The target is a TonB C-terminal domain-containing protein from Hymenobacter sp. DG25B.

Target sequence: MRQNYQTYQSLASTVTLRFRIIIMPDGSIKSSDLLDKEFSTDGTEYSSESSLLLEKEARKAIGTLRFAPANRQDTLLLPMKFNIQ

Starting nanobody binder, numbered sequentially along the chain: QVQLVETGGGLVQAGGSLRLSCATSGFTFSKRFMGWYRQAPGKERELVASIGETGSTYYADSVKGRFTISRDNAKNTISLEMNSLKPDDTAVYYCNIYDWDRGRNINWGQGTQVTVSS

Backbone model:
């Protein structure tokens, strides 16, 4: 069980996490929702625990974003790409 | 069926400018995420710019200050104004619509080639 786990996880070279982000009128981030994950190779999946850690790092980076102030909140798609080798 | 048509690519000298346009049809424009992506030879497709439902913009670091994304909901178009072009901007450029109900990008066209010579 353990040996095949590592082999499958090392096949993909990048992953793209796509977030729906909600931007408050003051330009700060209200929330980030993971919509999907796309790996660079055919269907090879990162482990659920490793994927969760990567998602956590992505949300931290998103939380630091600031946008120009506006009259109302906005919704934006943000794809974030990570090397996983 | 949803259709995307990218136009405005071409060959340009470094330091030059291009304006890309994307005509969209077959869906409600205001309920989708839209952006411009590019893919250089031997590289994976990457985000260039994204625009929100009410106009917030996000840019890749490599294009900030040089590129401007905009949308026109009345004409169902999005545009990418590219200034101060560099050879590293050479790629096929795609507009894309993400359908968050299906949870994936569902509309990739053939793209438009941008070639920047030094």
């Amino acid at each position: 069980m353990r040996q095949n786990y590592q082999t499958y996880q090392s096949l993909a070279s990048t992953v793209t996490l796509r977030f729906r982000i909600i931007i408050m009128p003051d330009g700060s981030i209200k929330s980030s929702d993971l919509l999907d994950k796309e790996f660079s190779t055919d269907g090879t999946e990162y482990s659920s625990e490793s994927s969760l850690l990567l998602e956590k790092e992505a949300r931290k980076a998103i939380g630091t974003l600031r946008f120009a102030p506006a009259n109302r909140q906005d919704t934006l798609l943000l794809p974030m790409k990570f090397n996983i080798q | 069926q949803v259709q995307l048509v990218e136009t405005g690519g071409g060959l340009v000298q470094a330091g030059g400018s291009l304006r890309l346009s994307c005509a969209t049809s077959g869906f409600t424009f205001s309920k989708r995420f839209m952006g411009w992506y590019r893919q250089a030879p031997g590289k994976e497709r990457e985000l260039v710019a994204s625009i929100g439902e009410t106009g917030s913009t996000y840019y890749a670091d490599s294009v900030k200050g040089r590129f401007t994304i905009s949308r026109d909901n009345a004409k169902n178009t999005i545009s990418l104004e590219m200034n101060s072009l560099k050879p590293d901007d050479t790629a096929v450029y795609y507009c894309n619509i993400y359908d968050w109900d299906r949870g994936r990008n569902i509309n990739w066209g053939q793209g438009t080639q941008v070639t920047v010579s030094s």

All structures and binding outcomes here are computed predictions, and none has been measured.

The first trial changes the binder's isoleucine 51 to glutamine and threonine 57 to glutamine. These CDR2 residues only graze the target's Leu76 and Phe67, respectively. With both replacements, the predicted complex seems more loosely bound. The glutamines remain marginal, and although the binder's Glu53 gains a salt bridge to Arg72, its Ser50 and Glu44 lose hydrogen bonds to the target, which may explain the decline. The starting design remains the current lead.

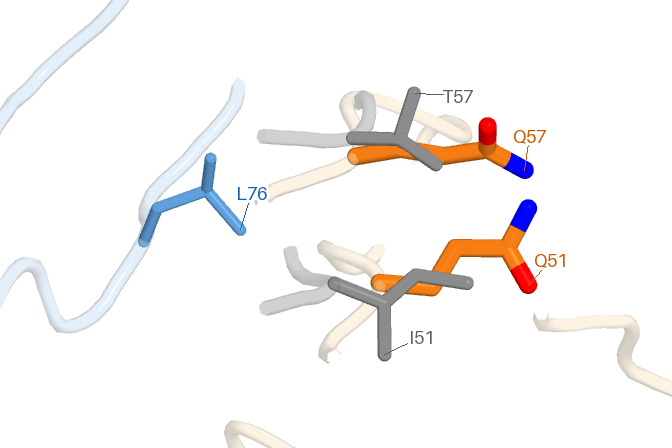
Isoleucine 51 to glutamine and threonine 57 to glutamine near Leu76, with old side chains gray, new ones orange and target residues blue. These views use one predicted model apiece and draw its polar contacts as dashes; the discussion ignores those that don't recur across predictions.

Next comes threonine 54 to glutamine in CDR2. Thr54 rests against the target's Arg72 and Asp74, hydrogen bonding to Asp74 through both backbone and side chain. The variant is predicted to outperform the current lead and takes its place. Gln54 keeps the packing and backbone bond but loses the side-chain bond, so the contacts do not explain the gain.

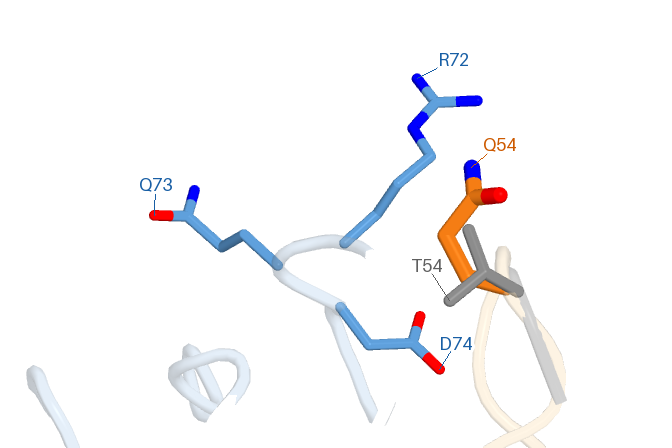
Threonine 54 to glutamine beside the target's Arg72, Gln73 and Asp74.

The third trial pairs phenylalanine 33 to glycine with isoleucine 106 to asparagine. In CDR1, Phe33 lies against the target's Arg20, Thr75, Leu76 and Leu77, while Ile106 in CDR3 brushes Arg18 and Glu38. The modelled complex binds more tightly, and both replacements join the current lead. Gly33 only skims Leu77 and Asn106 makes no lasting contact, but the binder's Trp100 now reaches Leu77 and its Arg104 shifts from Asp36 to Glu38. Removing the ring may let CDR3 settle closer, though neither replacement is tested alone.

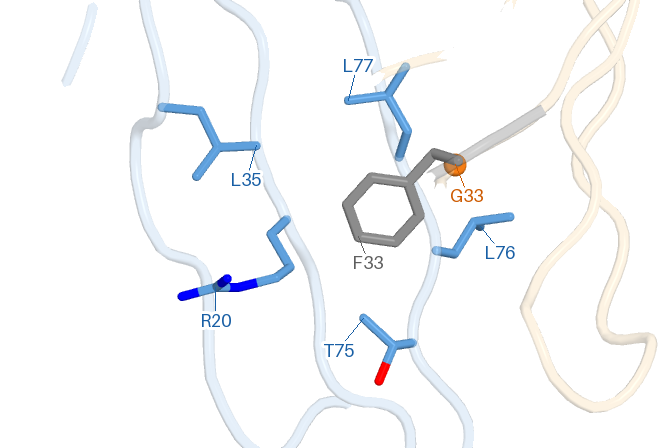
Phenylalanine 33 to glycine, with the target's Arg20, Leu35 and Thr75 to Leu77.

Glutamine 54 to isoleucine is then tried with tryptophan 100 to phenylalanine. Gln54 meets the target's Arg72 and Asp74, and Trp100 in CDR3 covers Arg20, Leu35, Thr75 and Leu77. The pair leaves predicted binding about the same and is not kept. Both new residues retain the old contacts, suggesting that a smaller aromatic ring can cover this patch.

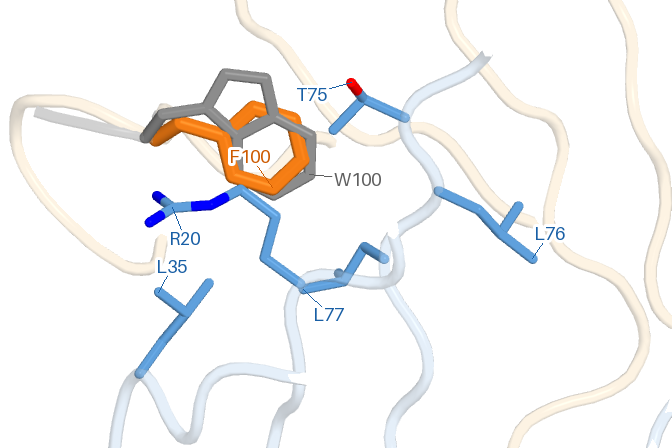
Tryptophan 100 to phenylalanine among the target's Arg20, Leu35, Thr75 and Leu77.

The following trial combines serine 50 to lysine and serine 56 to tyrosine in CDR2. Ser50 hydrogen bonds to the backbone of the target's Leu77, and Ser56 nestles against Asp74, bonding through backbone and hydroxyl. Predicted binding falls far behind the current lead. The binder cannot be placed reliably, perhaps because one or both long side chains crowd a close-fitting site.

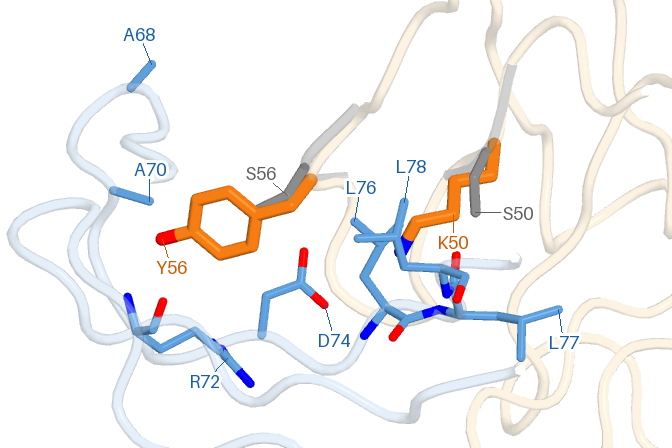
Serine 50 to lysine and serine 56 to tyrosine, laid onto the earlier pose near the target's Asp74 and Leu77.

Glycine 52 to arginine alters a CDR2 residue in light contact with the target's Asp74, Thr75 and Leu76. This replacement is predicted to hurt binding badly. No dependable binding arrangement emerges. The backbone probably passes too near the target strand to leave room for a side chain.

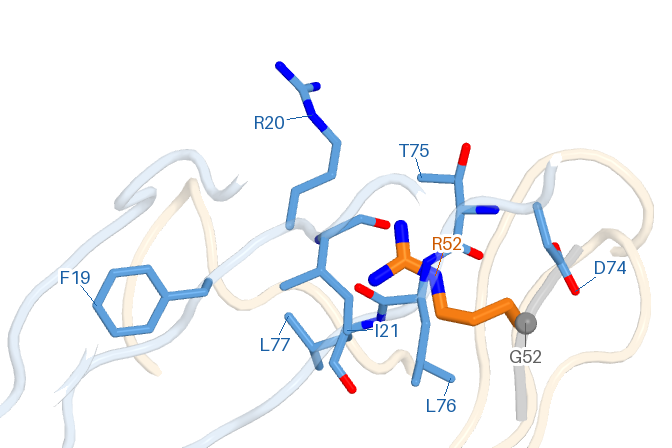
Glycine 52 to arginine, laid onto the earlier pose beside the target's Asp74 to Leu77.

Tyrosine 58 to asparagine changes the CDR2 residue that sits against the target's Leu65, Phe67 and Leu78. The computed complex seems far more loosely bound. Its geometry is uncertain, but a short polar amide is presumably a poor substitute for a ring on this hydrophobic patch.

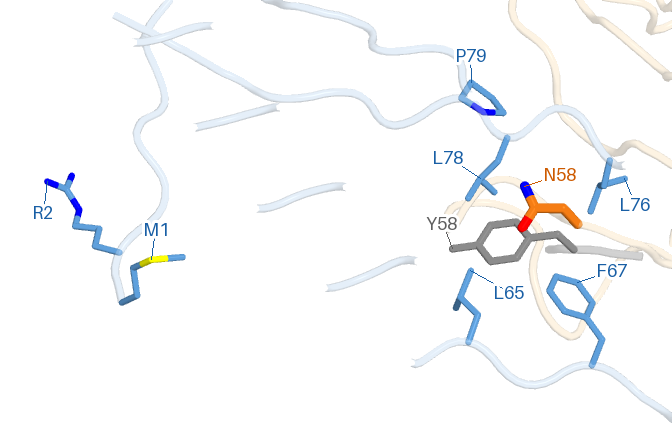
Tyrosine 58 to asparagine, with the target's Leu65, Phe67 and Leu78.

Another trial joins serine 56 to aspartate with tyrosine 98 to tryptophan. Ser56 bonds to the target's Asp74, while Tyr98 in CDR3 contacts Arg18, Leu35, Asp36 and Leu77 and hydrogen bonds to Asp36. The variant is expected to underperform the current lead by a wide margin. The binder shifts: Asp56 pairs with the target's Arg20, and Trp98 keeps only Leu35 and Leu77. The binder's framework residues Tyr37, Glu44 and Arg45 lose contacts with Pro79, Thr14 and Lys81, respectively. Repulsion between Asp56 and the target's Asp74 could contribute, as could the lost tyrosine hydroxyl.

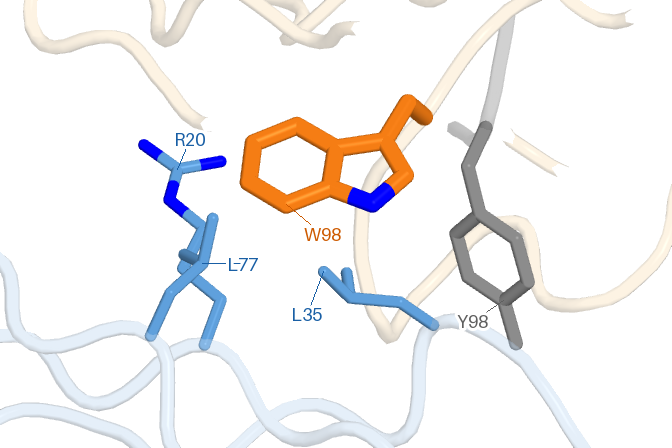
Tyrosine 98 to tryptophan near the target's Arg20, Leu35 and Leu77, with the old binder laid onto the new pose.

Tyrosine 98 to histidine changes that CDR3 position alone, where the tyrosine spans the target's Arg18, Leu35, Asp36 and Leu77. The modelled complex binds less tightly than the current lead. His98 touches only Leu77, and the same framework contacts disappear, despite some gains by the binder's Trp100 and Arg104. Histidine, like tryptophan, lacks the hydroxyl that seems to tie this position to Asp36.

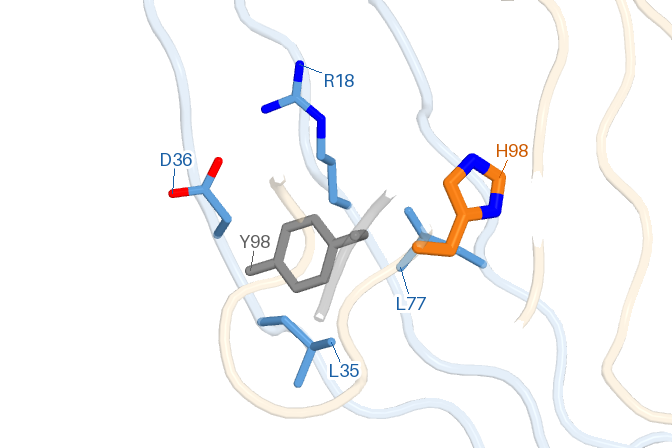
Tyrosine 98 to histidine, with the target's Arg18, Leu35, Asp36 and Leu77.

Serine 56 to phenylalanine comes with tyrosine 58 to tryptophan, at the residues that hold the target's Asp74 and its Leu65, Phe67 and Leu78 patch. Together they make the binder much less sticky in the prediction. Phe56 reaches Ile23, Phe67 and Ala70 but cannot make the hydroxyl bond to Asp74. Trp58 retains only Leu78, and the binder's Tyr37 and Glu44 lose contacts. The bulky rings may compete for the same surface.

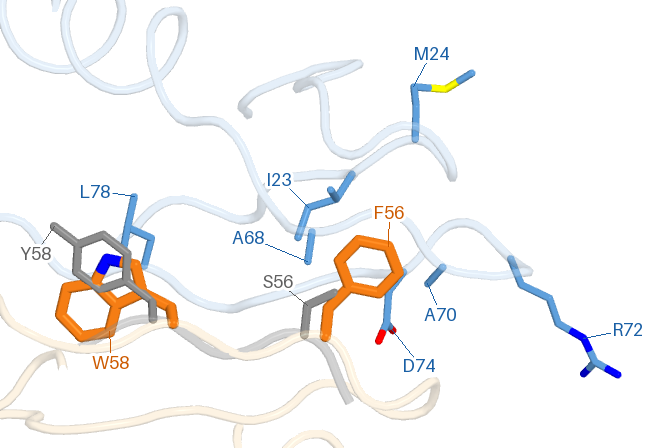
Serine 56 to phenylalanine and tyrosine 58 to tryptophan, near the target's Ile23, Ala70, Asp74 and Leu78.

Isoleucine 51 to tryptophan revisits a binder residue that just brushes the target's Leu76. Computed binding trails the current lead. Trp51 is equally marginal, and although other residues gain some packing, the framework contacts with Pro79, Thr14 and Lys81 are lost. Ile51 usually faces a nanobody's core, so both tryptophan and the earlier glutamine may disturb how CDR2 is supported.

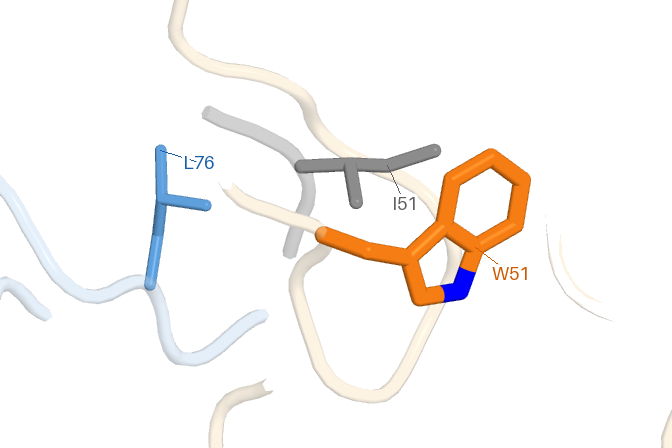
Isoleucine 51 to tryptophan near the target's Leu76.

Tyrosine 58 to aspartate again changes the binder's contact with Leu65, Phe67 and Leu78. It is predicted to harm binding severely. The binder adopts a different pose, with Asp58 only grazing the target's Arg20. Burying a charge against hydrophobic residues is costly, which likely drives the move.

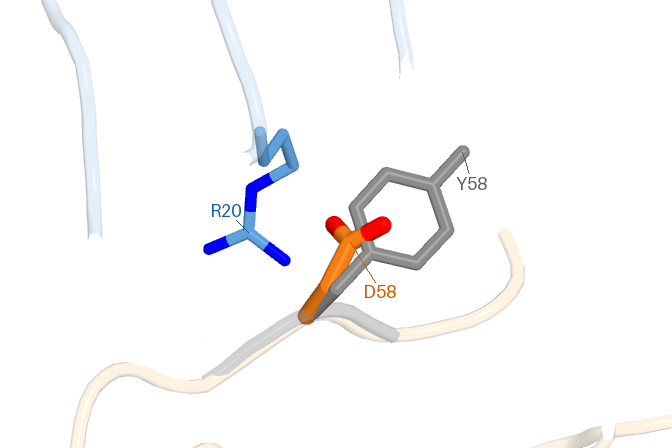
Tyrosine 58 to aspartate near the target's Arg20, with the old binder laid onto the new pose.

Glutamine 54 to isoleucine now appears alone, at the position touching the target's Arg72 and Asp74. The predicted complex seems just as tightly bound, and Gln54 stays. Isoleucine preserves the packing and the backbone bond, so a polar side chain appears unnecessary here.

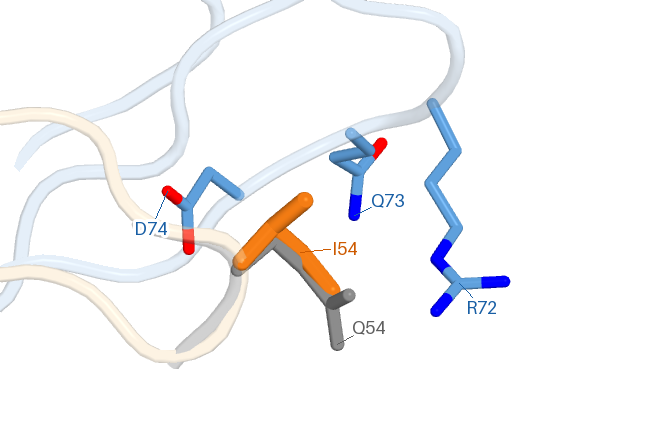
Glutamine 54 to isoleucine beside the target's Arg72, Gln73 and Asp74.

Glycine 52 to isoleucine returns to the binder residue skimming Asp74, Thr75 and Leu76. The variant is predicted to fall well short of the current lead. Its placement is unreliable, as with arginine, which points to bulk more than charge as the problem.

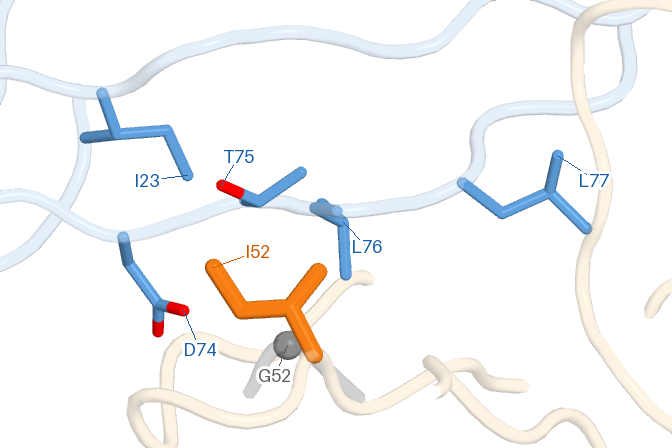
Glycine 52 to isoleucine, laid onto the earlier pose near the target's Asp74 to Leu77.

Glutamate 53 to asparagine is paired with arginine 104 to threonine. In CDR2, Glu53 lies against the target's Thr75, and its backbone bonds to Asp74 and Thr75. In CDR3, Arg104 forms a salt bridge with Glu38 while sitting near the like-charged Arg18. The modelled complex binds far less tightly. No trustworthy pose results, and either the lost salt bridge or an altered CDR2 turn could be responsible.

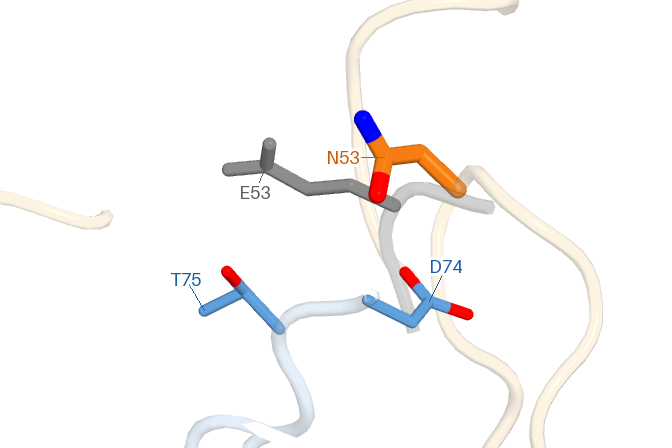
Glutamate 53 to asparagine beside the target's Asp74 and Thr75.

Tyrosine 58 to phenylalanine removes just the hydroxyl from the ring contacting the target's Leu65, Phe67 and Leu78. The binder is predicted to be no more or less sticky, and Tyr58 stays. Phe58 keeps the same partners. Alongside the asparagine and aspartate results, this suggests that the ring does the work.

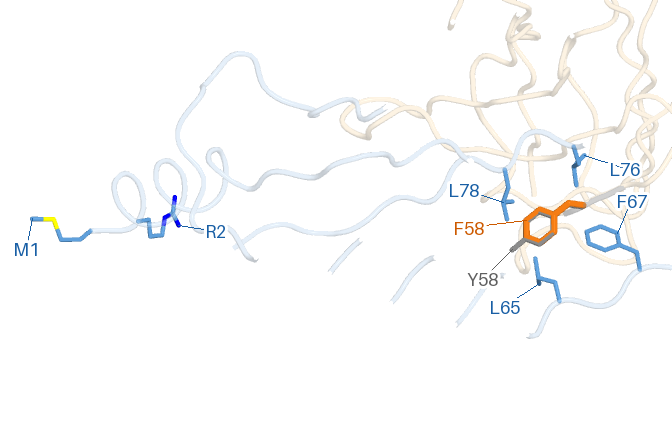
Tyrosine 58 to phenylalanine against the target's Leu65, Phe67 and Leu78.

Tyrosine 59 to arginine changes a CDR2 residue with no persistent target contact. Predicted binding lags behind the current lead. Arg59 makes no lasting contact either, so the contacts offer no explanation.

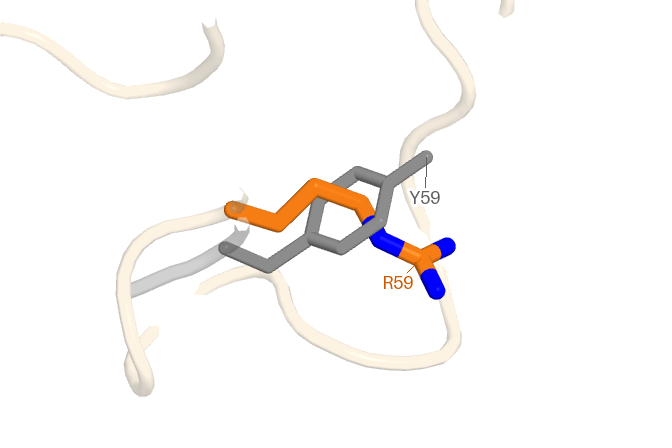
Tyrosine 59 to arginine, with no target residue close enough to draw.

Glycine 52 to glutamate places an acid where the binder lightly meets Asp74, Thr75 and Leu76. It is predicted to weaken binding greatly. Again the binder has no reliable placement. Positive, hydrophobic and negative side chains fare alike, consistent with a lack of space.

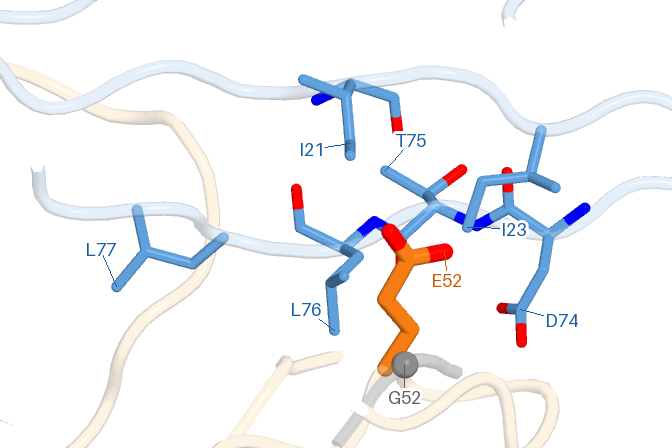
Glycine 52 to glutamate, laid onto the earlier pose near the target's Asp74 to Leu77.

The best design overall carries threonine 54 to glutamine, phenylalanine 33 to glycine and isoleucine 106 to asparagine. It is predicted to bind far better than the start, with a confidently modelled interface.

Final sequence: QVQLVETGGGLVQAGGSLRLSCATSGFTFSKRGMGWYRQAPGKERELVASIGEQGSTYYADSVKGRFTISRDNAKNTISLEMNSLKPDDTAVYYCNIYDWDRGRNNNWGQGTQVTVSS

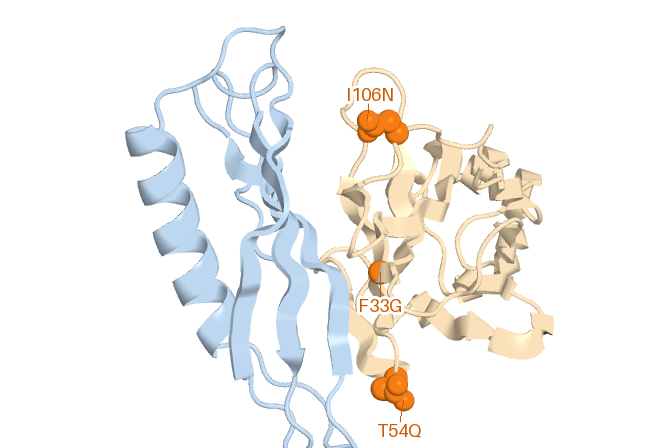
The final complex, with the target pale blue, the binder pale orange and side chains that differ from the start as orange spheres.

The predictions favor a binder whose CDR2 fits closely along the target's Asp74 to Leu77. That means glycine at 52, backbone hydrogen bonds from residues 53 to 56, and small hydroxyl-bearing serines at 50 and 56, although those serines were only changed in pairs with other replacements. At 54, glutamine or isoleucine serves. Position 58 needs a tyrosine or phenylalanine ring for the target's Leu65, Phe67 and Leu78.

In CDR3, the predictions favor Tyr98 bonding to the target's Asp36, an aromatic residue at 100 over Arg20, Leu35, Thr75 and Leu77, and probably Arg104 facing Glu38. Gly33 and Asn106 are favored as a pair. The binder's Tyr37, Glu44, Arg45 and Leu47 complete the interface at Pro79, Thr14 and Lys81, and several variants predicted to be weaker lose part of this framework contact. The changes to avoid are added bulk at 52, short polar or charged residues at 58, and replacements of Ile51 or Tyr59, which seem to matter despite scarcely meeting the target.